The target is a bacterial MmcQ/YjbR family DNA-binding protein.

Target sequence: MQKKSLDKFLLSKPCSKKEFPFGEEITVFKVKNKMFALYWIEEGLIRINLKCDPNDALAYREIYSSVIEGYHMNKKYWNTIILDKSIDNKIIKEMINESYNLVVEKLTKKQKEEIKLNKC

Starting binder sequence: NEHRKLTKEERKQNITLLKRILKRYGMIVSIKGSKKSQKEFKKVKKKSEKEIKALEKANKGNVHMSLAEFKKIRNRHVSQYRAIIAKDQ

Computed backbone of the complex, before any changes:
């Protein structure tokens, strides 16, 4: 998946905001100030960190060689996905949706309602 | 030592991993699989579910298994699922 398409999809998530808290080389996406995705370019490939259910994280690592333990993240809850074209873009989008939903699930009831009303 | 006897909880964790792999491949097949692959996966899923139930029953009865044995079972299932998806290329 190209950087432009990835950014567009990540920003399409309700109340998603693009930030650079670690400098320009790492692109961070947050909902209600909580990270749900971050990516960087390494060796010409996009690498993206996504939150995942711990059991699903282990399952993805078994299924895909391009899914590894989360780099600089809690490895129980985060995977790093190397966008080397071995994983179909539709599957990458589903992983992003899962990460976003896990982060939103842990927000307060008020924050969840604000997201539904598009109050970011 | 992958040949050591696992605890009941460790065996449960390995069975859970197999169940999640099956669920994730089901999602992958539903998103990108042909009708032919979806039908084939449905048959393989039934066989995998039977084996999973047998593993759960064995674990309730404290039948010991090593990590090596779980890896062998898991690799066999993953290979089957990959072969189904590979036919859609």

Every structure and every effect on binding described here is computed rather than measured.

## Step 1: Arg24Glu

Arg24, in the binder's first helix, lies against the target's Tyr60 and Ile63, hydrogen-bonds to Tyr60 and forms salt bridges with Asp56 and Glu98. With glutamate in its place, the modelled interaction gets much weaker. Glu24 still touches the target's Tyr60 and Ile63 and hydrogen-bonds to Tyr64, but both bridges are gone. A negative charge probably sits poorly so near two target acids. The starting design remains the running best.

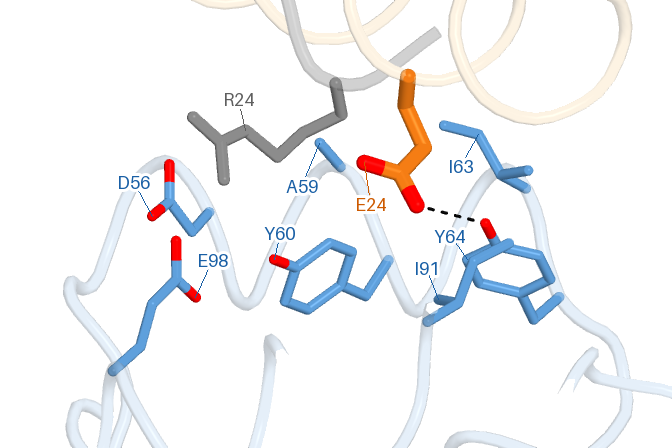
Arg24Glu, with the old side chain in gray, the new one in orange and target residues, including Asp56, Tyr60 and Glu98, in blue. Here and below, any dashes link polar atoms that lie close in one sampled model; some don't hold up in repeat predictions, and the text doesn't count them.

## Step 2: Ile21Leu and Ile28Thr

Two isoleucines in helix 1 are replaced: Ile21, which rests on the target's Ala59 and Glu62, and Ile28, which meets its Ile63, Tyr64 and Ile91. The variant is a far poorer predicted binder and is dropped. No reliable bound arrangement emerges. Either the altered branching at 21 or the smaller, more polar side chain at 28 could disturb hydrophobic packing.

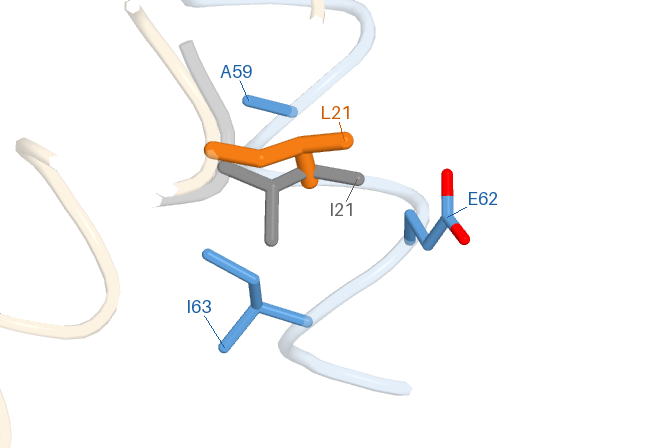
Ile21Leu beside the target's Ala59, Glu62 and Ile63.

## Step 3: Ile21Tyr and Lys32Arg

Ile21, over the target's Ala59 and Glu62, becomes tyrosine, while binder Lys32, which grazes the target's Asp88, becomes arginine. The predicted effect is strongly negative, and neither replacement is kept. The binder cannot be placed with confidence. Arginine preserves the charge at 32, so the bulky ring is the likelier cause, though this pair cannot establish that.

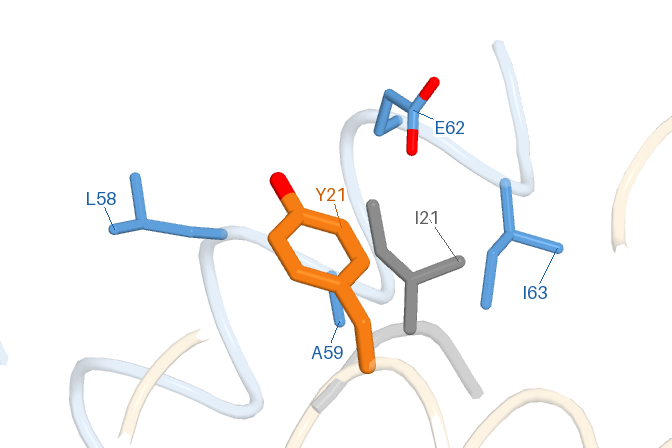
Ile21Tyr with the target's Leu58, Ala59, Glu62 and Ile63.

## Step 4: Ile21Lys

The only replacement here puts lysine where Ile21 meets the target's Ala59 and Glu62. It is predicted to be very damaging, so isoleucine stays. Although lysine could in principle pair with that glutamate, no dependable complex is obtained. The site probably needs a compact nonpolar group, and partly burying a charge is costly.

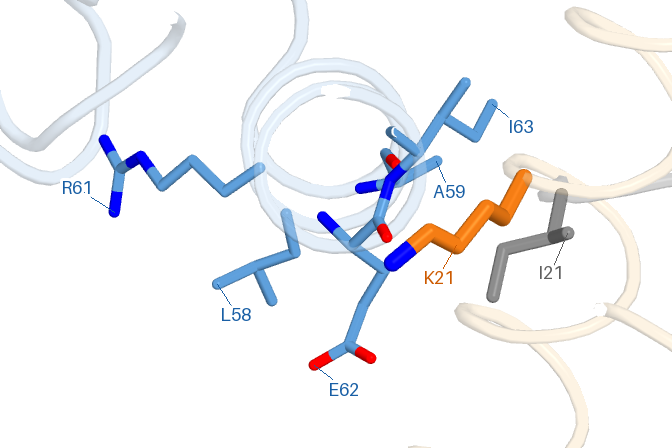
Ile21Lys laid onto the earlier design's pose, near the target's Ala59, Arg61, Glu62 and Ile63.

## Step 5: Thr16Ile and Ile85Leu

Thr16 in helix 1 touches the target's Asn55, whereas Ile85 in helix 3 has no lasting contact with the target. With isoleucine at 16 and leucine at 85, the design is predicted to bind better and becomes the running best. Ile16 touches the same asparagine, and Leu85 gains no steady partner, so the contacts do not explain the gain. Both replacements generally favor helix formation, which may contribute.

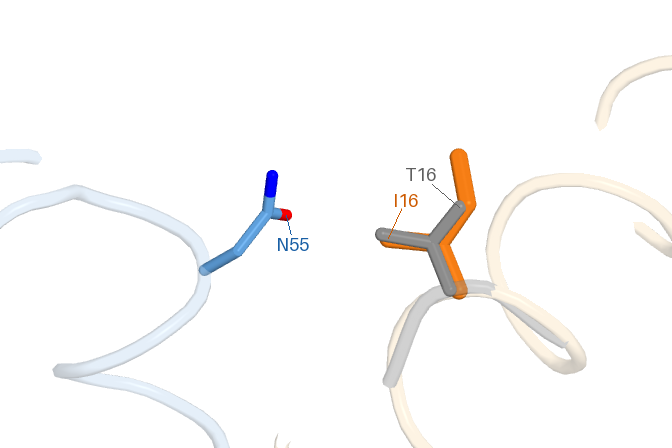
Thr16Ile next to the target's Asn55.

## Step 6: Ile21Leu and Lys32His

In the running best, Ile21 contacts the target's Ala59 and Glu62, and binder Lys32 leans on the target's Asp88. Replacing them with leucine and histidine makes the modelled interaction much weaker, and the pair is set aside. Both new residues keep the old partners, with Leu21 also reaching the target's Ile63 and His32 its Ile91. However, binder Arg82 loses its hydrogen bond to the target backbone at Ile63. Leucine's shape may shift how the helices sit, although histidine could share the blame.

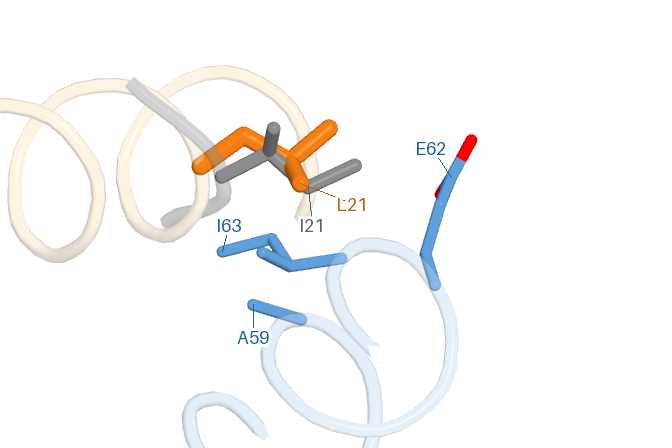
Ile21Leu among the target's Ala59, Glu62 and Ile63.

## Step 7: Leu17Arg and Arg82Glu

Leu17 in helix 1 covers the target's Leu58 and Ala59, and Arg82 in helix 3 hydrogen-bonds to the target backbone at Ile63. The variant with arginine at 17 and glutamate at 82 is predicted to bind far worse and is discarded. Arg17 only brushes the target's Leu58, and Glu82 makes no persistent contact. Losing both a hydrophobic patch and a hydrogen-bond donor plausibly accounts for this, in unknown proportions.

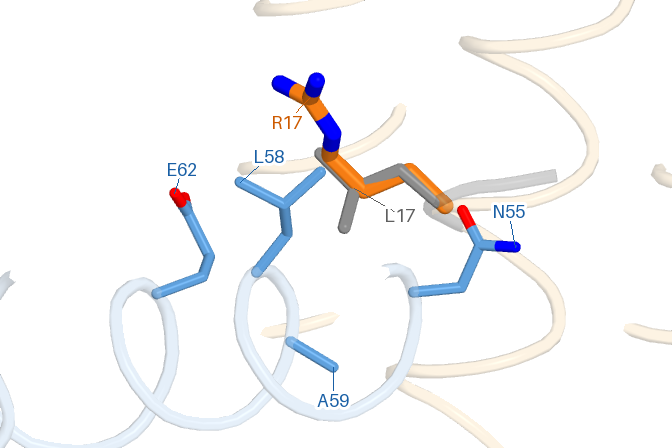
Leu17Arg with the target's Asn55, Leu58, Ala59 and Glu62.

## Step 8: Val78Leu

Leucine replaces Val78, a helix 3 residue that scarcely reaches the target's Glu62. The replacement is predicted to be advantageous and joins the running best. Leu78 settles against the target's Glu62 and Ile63, and binder Arg82 gains a hydrogen bond to the backbone of that glutamate. Longer by one carbon, leucine seems to span a gap that valine leaves open.

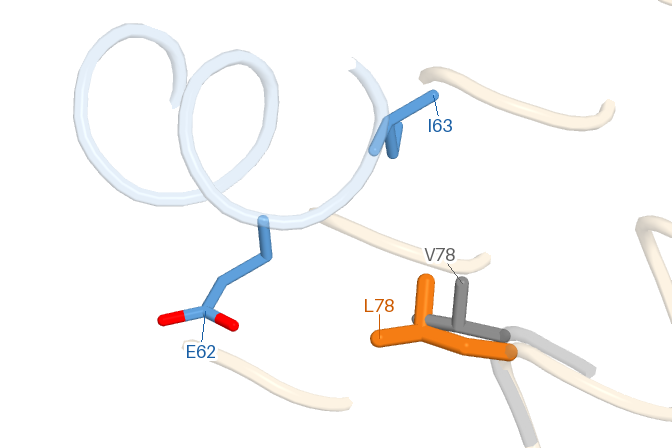
Val78Leu facing the target's Glu62 and Ile63.

## Step 9: Ile21Tyr

Tyrosine is now tried alone in place of Ile21, which still sits on the target's Ala59 and Glu62. The result is a much poorer predicted binder, leaving the running best unchanged. The model finds no convincing way to dock it. Tyrosine is thus sufficient for the loss, probably because its ring is too large for the space over the target helix.

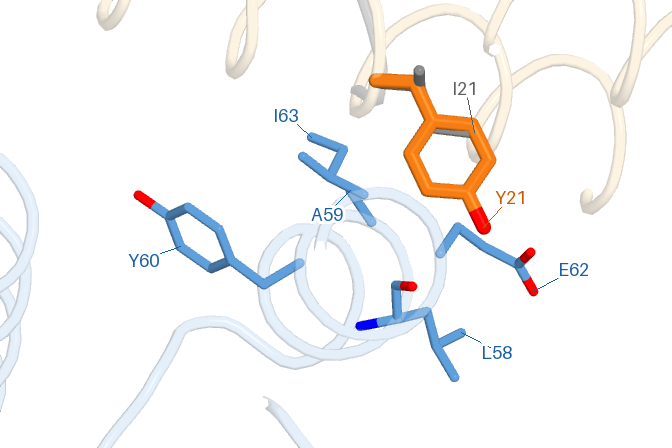
Ile21Tyr laid onto the earlier design's pose, with the target's Ala59, Tyr60, Glu62 and Ile63.

## Step 10: Lys32His and Arg82Asn

Histidine replaces Lys32, which lightly touches the target's Asp88 and Ile91, and asparagine replaces binder Arg82, which hydrogen-bonds to the target backbone at Glu62 and Ile63. The predicted effect is negative, so neither is carried forward. His32 rests on the target's Asp88, but Asn82 has no steady partner. Asparagine can donate hydrogen bonds yet is probably too short to do so here; a cost from histidine is also possible.

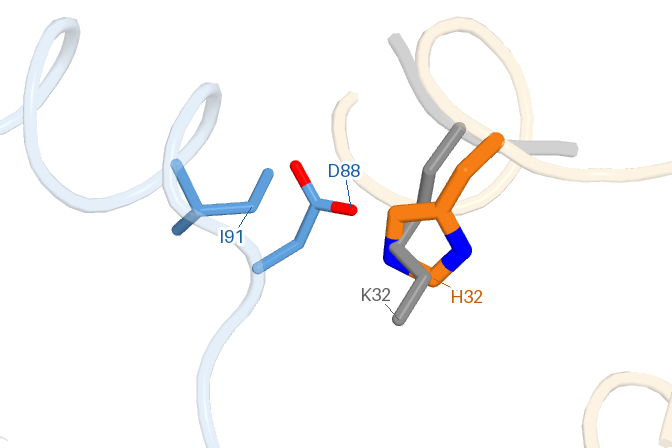
Lys32His near the target's Asp88 and Ile91.

## Step 11: Ile16Ser and Leu78His

Ile16, on the target's Asn55, becomes serine, and binder Leu78, on the target's Glu62 and Ile63, becomes histidine. The modelled interaction gets far weaker, and the running best stands. The binder's position on the target is now uncertain. A polar ring may fit badly where leucine packed, and serine may destabilize helix 1, but the two effects cannot be separated.

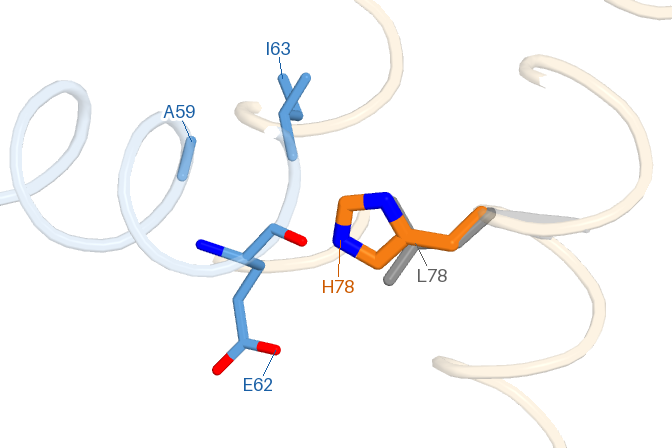
Leu78His laid onto the earlier design's pose, beside the target's Ala59, Glu62 and Ile63.

## Step 12: Arg24Ile and Ile31Leu

Arg24, which touches the target's Tyr60 and bridges to its Asp56 and Glu98, becomes isoleucine. Further along helix 1, Ile31, against the target's Lys90 and Ile91, becomes leucine. This variant is a better predicted binder and takes over as the running best.

Ile24 gives up the salt bridges but lies against the target's Asp56, Tyr60 and Ile63, while binder Lys23 now pairs with that aspartate. Leu31 keeps both old partners and adds a backbone hydrogen bond with the target's Lys90. Nonpolar packing at 24 may be enough when a neighbor supplies the charge, though either replacement could be responsible for the gain.

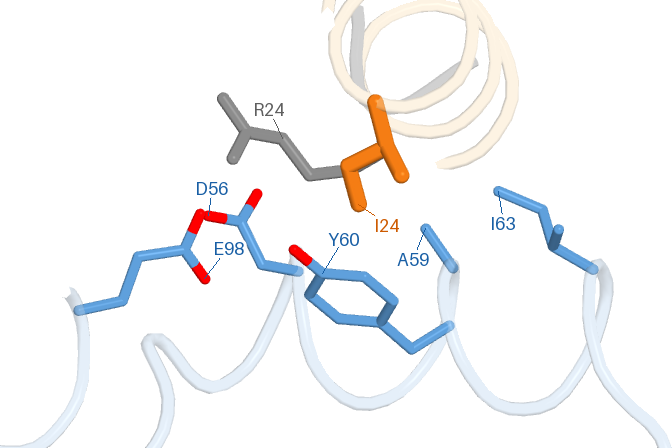
Arg24Ile with the target's Asp56, Tyr60, Ile63 and Glu98.

## Step 13: Ile16Thr

Ile16, in contact with the target's Asn55, returns to threonine. The replacement is predicted to be tolerated, with essentially no change, and the running best keeps isoleucine. Thr16 makes the same contact, suggesting that either beta-branched residue serves at this edge of the interface. It also cautions against crediting step 5 to Ile16 alone.

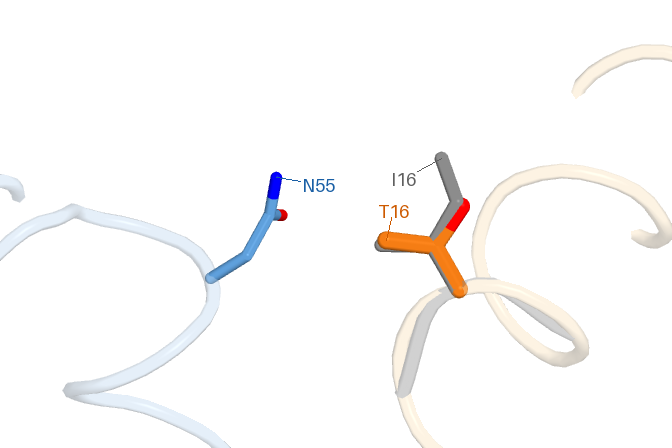
Ile16Thr beside the target's Asn55.

## Step 14: Ile21Thr and Tyr25Arg

Ile21 now contacts the target's Ala59, Glu62 and Ile63, and binder Tyr25, a turn away, also rests on that Ile63. Replacing them with threonine and arginine is predicted to be highly damaging, and both are rejected. Each new residue touches only the target's Ile63, from which binder Leu78 pulls away, while binder Leu17 and Arg82 lose contacts with the target's Glu62. Together, the polar replacements appear to loosen the central hydrophobic cluster.

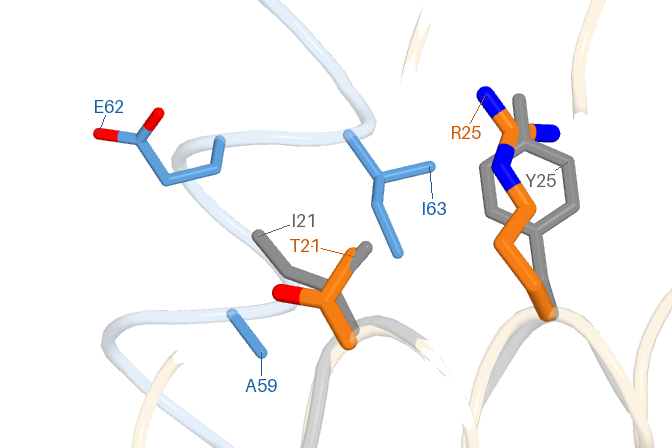
Ile21Thr and Tyr25Arg with the target's Ala59, Glu62 and Ile63.

## Step 15: Ile24Tyr and Arg74Lys

Tyrosine replaces Ile24, which meets the target's Asp56, Tyr60 and Ile63. In helix 3, lysine replaces Arg74, the salt-bridge partner of the target's Glu62. The design is predicted to bind much worse and is not retained. Lys74 preserves the bridge, and Tyr24 keeps the old contacts and hydrogen-bonds to the target's Asp56. However, binder Lys23 loses its bridge to that aspartate, and binder Met27 leaves the target's Tyr60. The ring may crowd its neighbors, though lysine's share is not isolated.

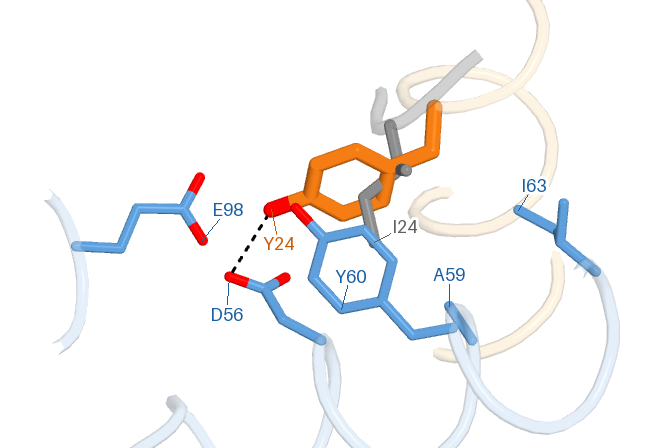
Ile24Tyr among the target's Asp56, Tyr60, Ile63 and Glu98.

## Step 16: Leu17Tyr

Leu17, which lies across the target's Leu58, Ala59 and Glu62, becomes tyrosine. The modelled interaction gets weaker, so leucine stays. Tyr17 hydrogen-bonds to the target's Glu62 but no longer covers its Ala59, and binder Ile21, Arg74 and Leu78 each lose some packing. The new hydrogen bond apparently does not repay the disturbance around it.

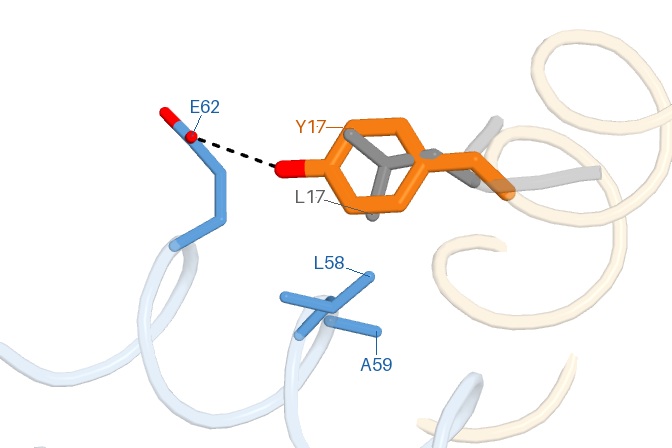
Leu17Tyr against the target's Leu58, Ala59 and Glu62.

## Step 17: Ile16Thr and His64Lys

Threonine again replaces Ile16 beside the target's Asn55, and lysine replaces His64, a binder loop residue with no stable target contact. The predicted effect is about neutral, and the running best is unchanged. Thr16 keeps its partner and Lys64 acquires none, which probably explains why so little changes.

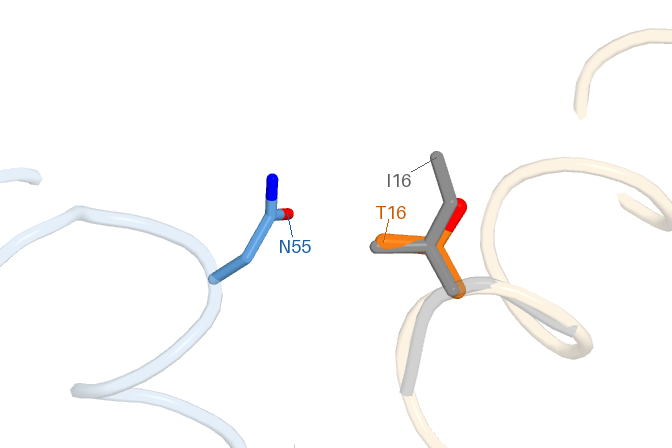
Ile16Thr with the target's Asn55.

## The best design and what the target favors

The best design overall is that of step 12, a far better predicted binder than the start, with a confidently modelled interface. It carries Thr16Ile, Arg24Ile, Ile31Leu, Val78Leu and Ile85Leu.

Final binder sequence: NEHRKLTKEERKQNIILLKRILKIYGMIVSLKGSKKSQKEFKKVKKKSEKEIKALEKANKGNVHMSLAEFKKIRNRHLSQYRAILAKDQ

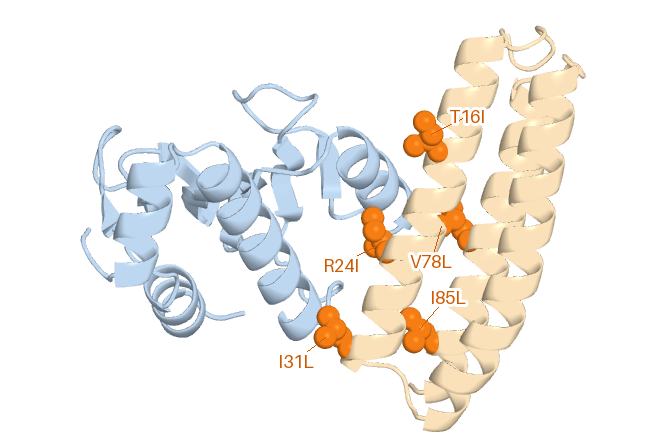
The whole final complex, with the target in pale blue, the binder in pale orange and the side chains that differ from the start as orange spheres.

The predictions favor a core of medium-sized aliphatic side chains: binder Leu17, Ile21, Ile24 and Leu78, covering the target helix around Ala59, Tyr60, Glu62 and Ile63. Position 21 appears especially demanding, since every variant without isoleucine there is predicted to bind far worse, and position 78 benefits from leucine's reach. Binder Tyr25, Met27, Ile28 and Leu31 extend this surface from the target's Ile63 and Tyr64 to its Lys90, Ile91 and Glu94.

Around the core, the models favor long, positively charged side chains. Binder Arg20 pairs with the target's Asp53 and Asp56, binder Lys23 with that same Asp56, and binder Arg74 with the target's Glu62, while binder Arg82 reaches the target backbone. Binder position 16 accepts isoleucine or threonine.

The predictions argue against an acid at binder position 24, lysine at 21 and tyrosine at 17 or 21. Paired replacements also cast doubt on tyrosine at 24, polar residues elsewhere in the core and shorter side chains at 82. On this target, a close nonpolar fit is predicted to be worth more than an added hydrogen bond that unsettles its neighbors.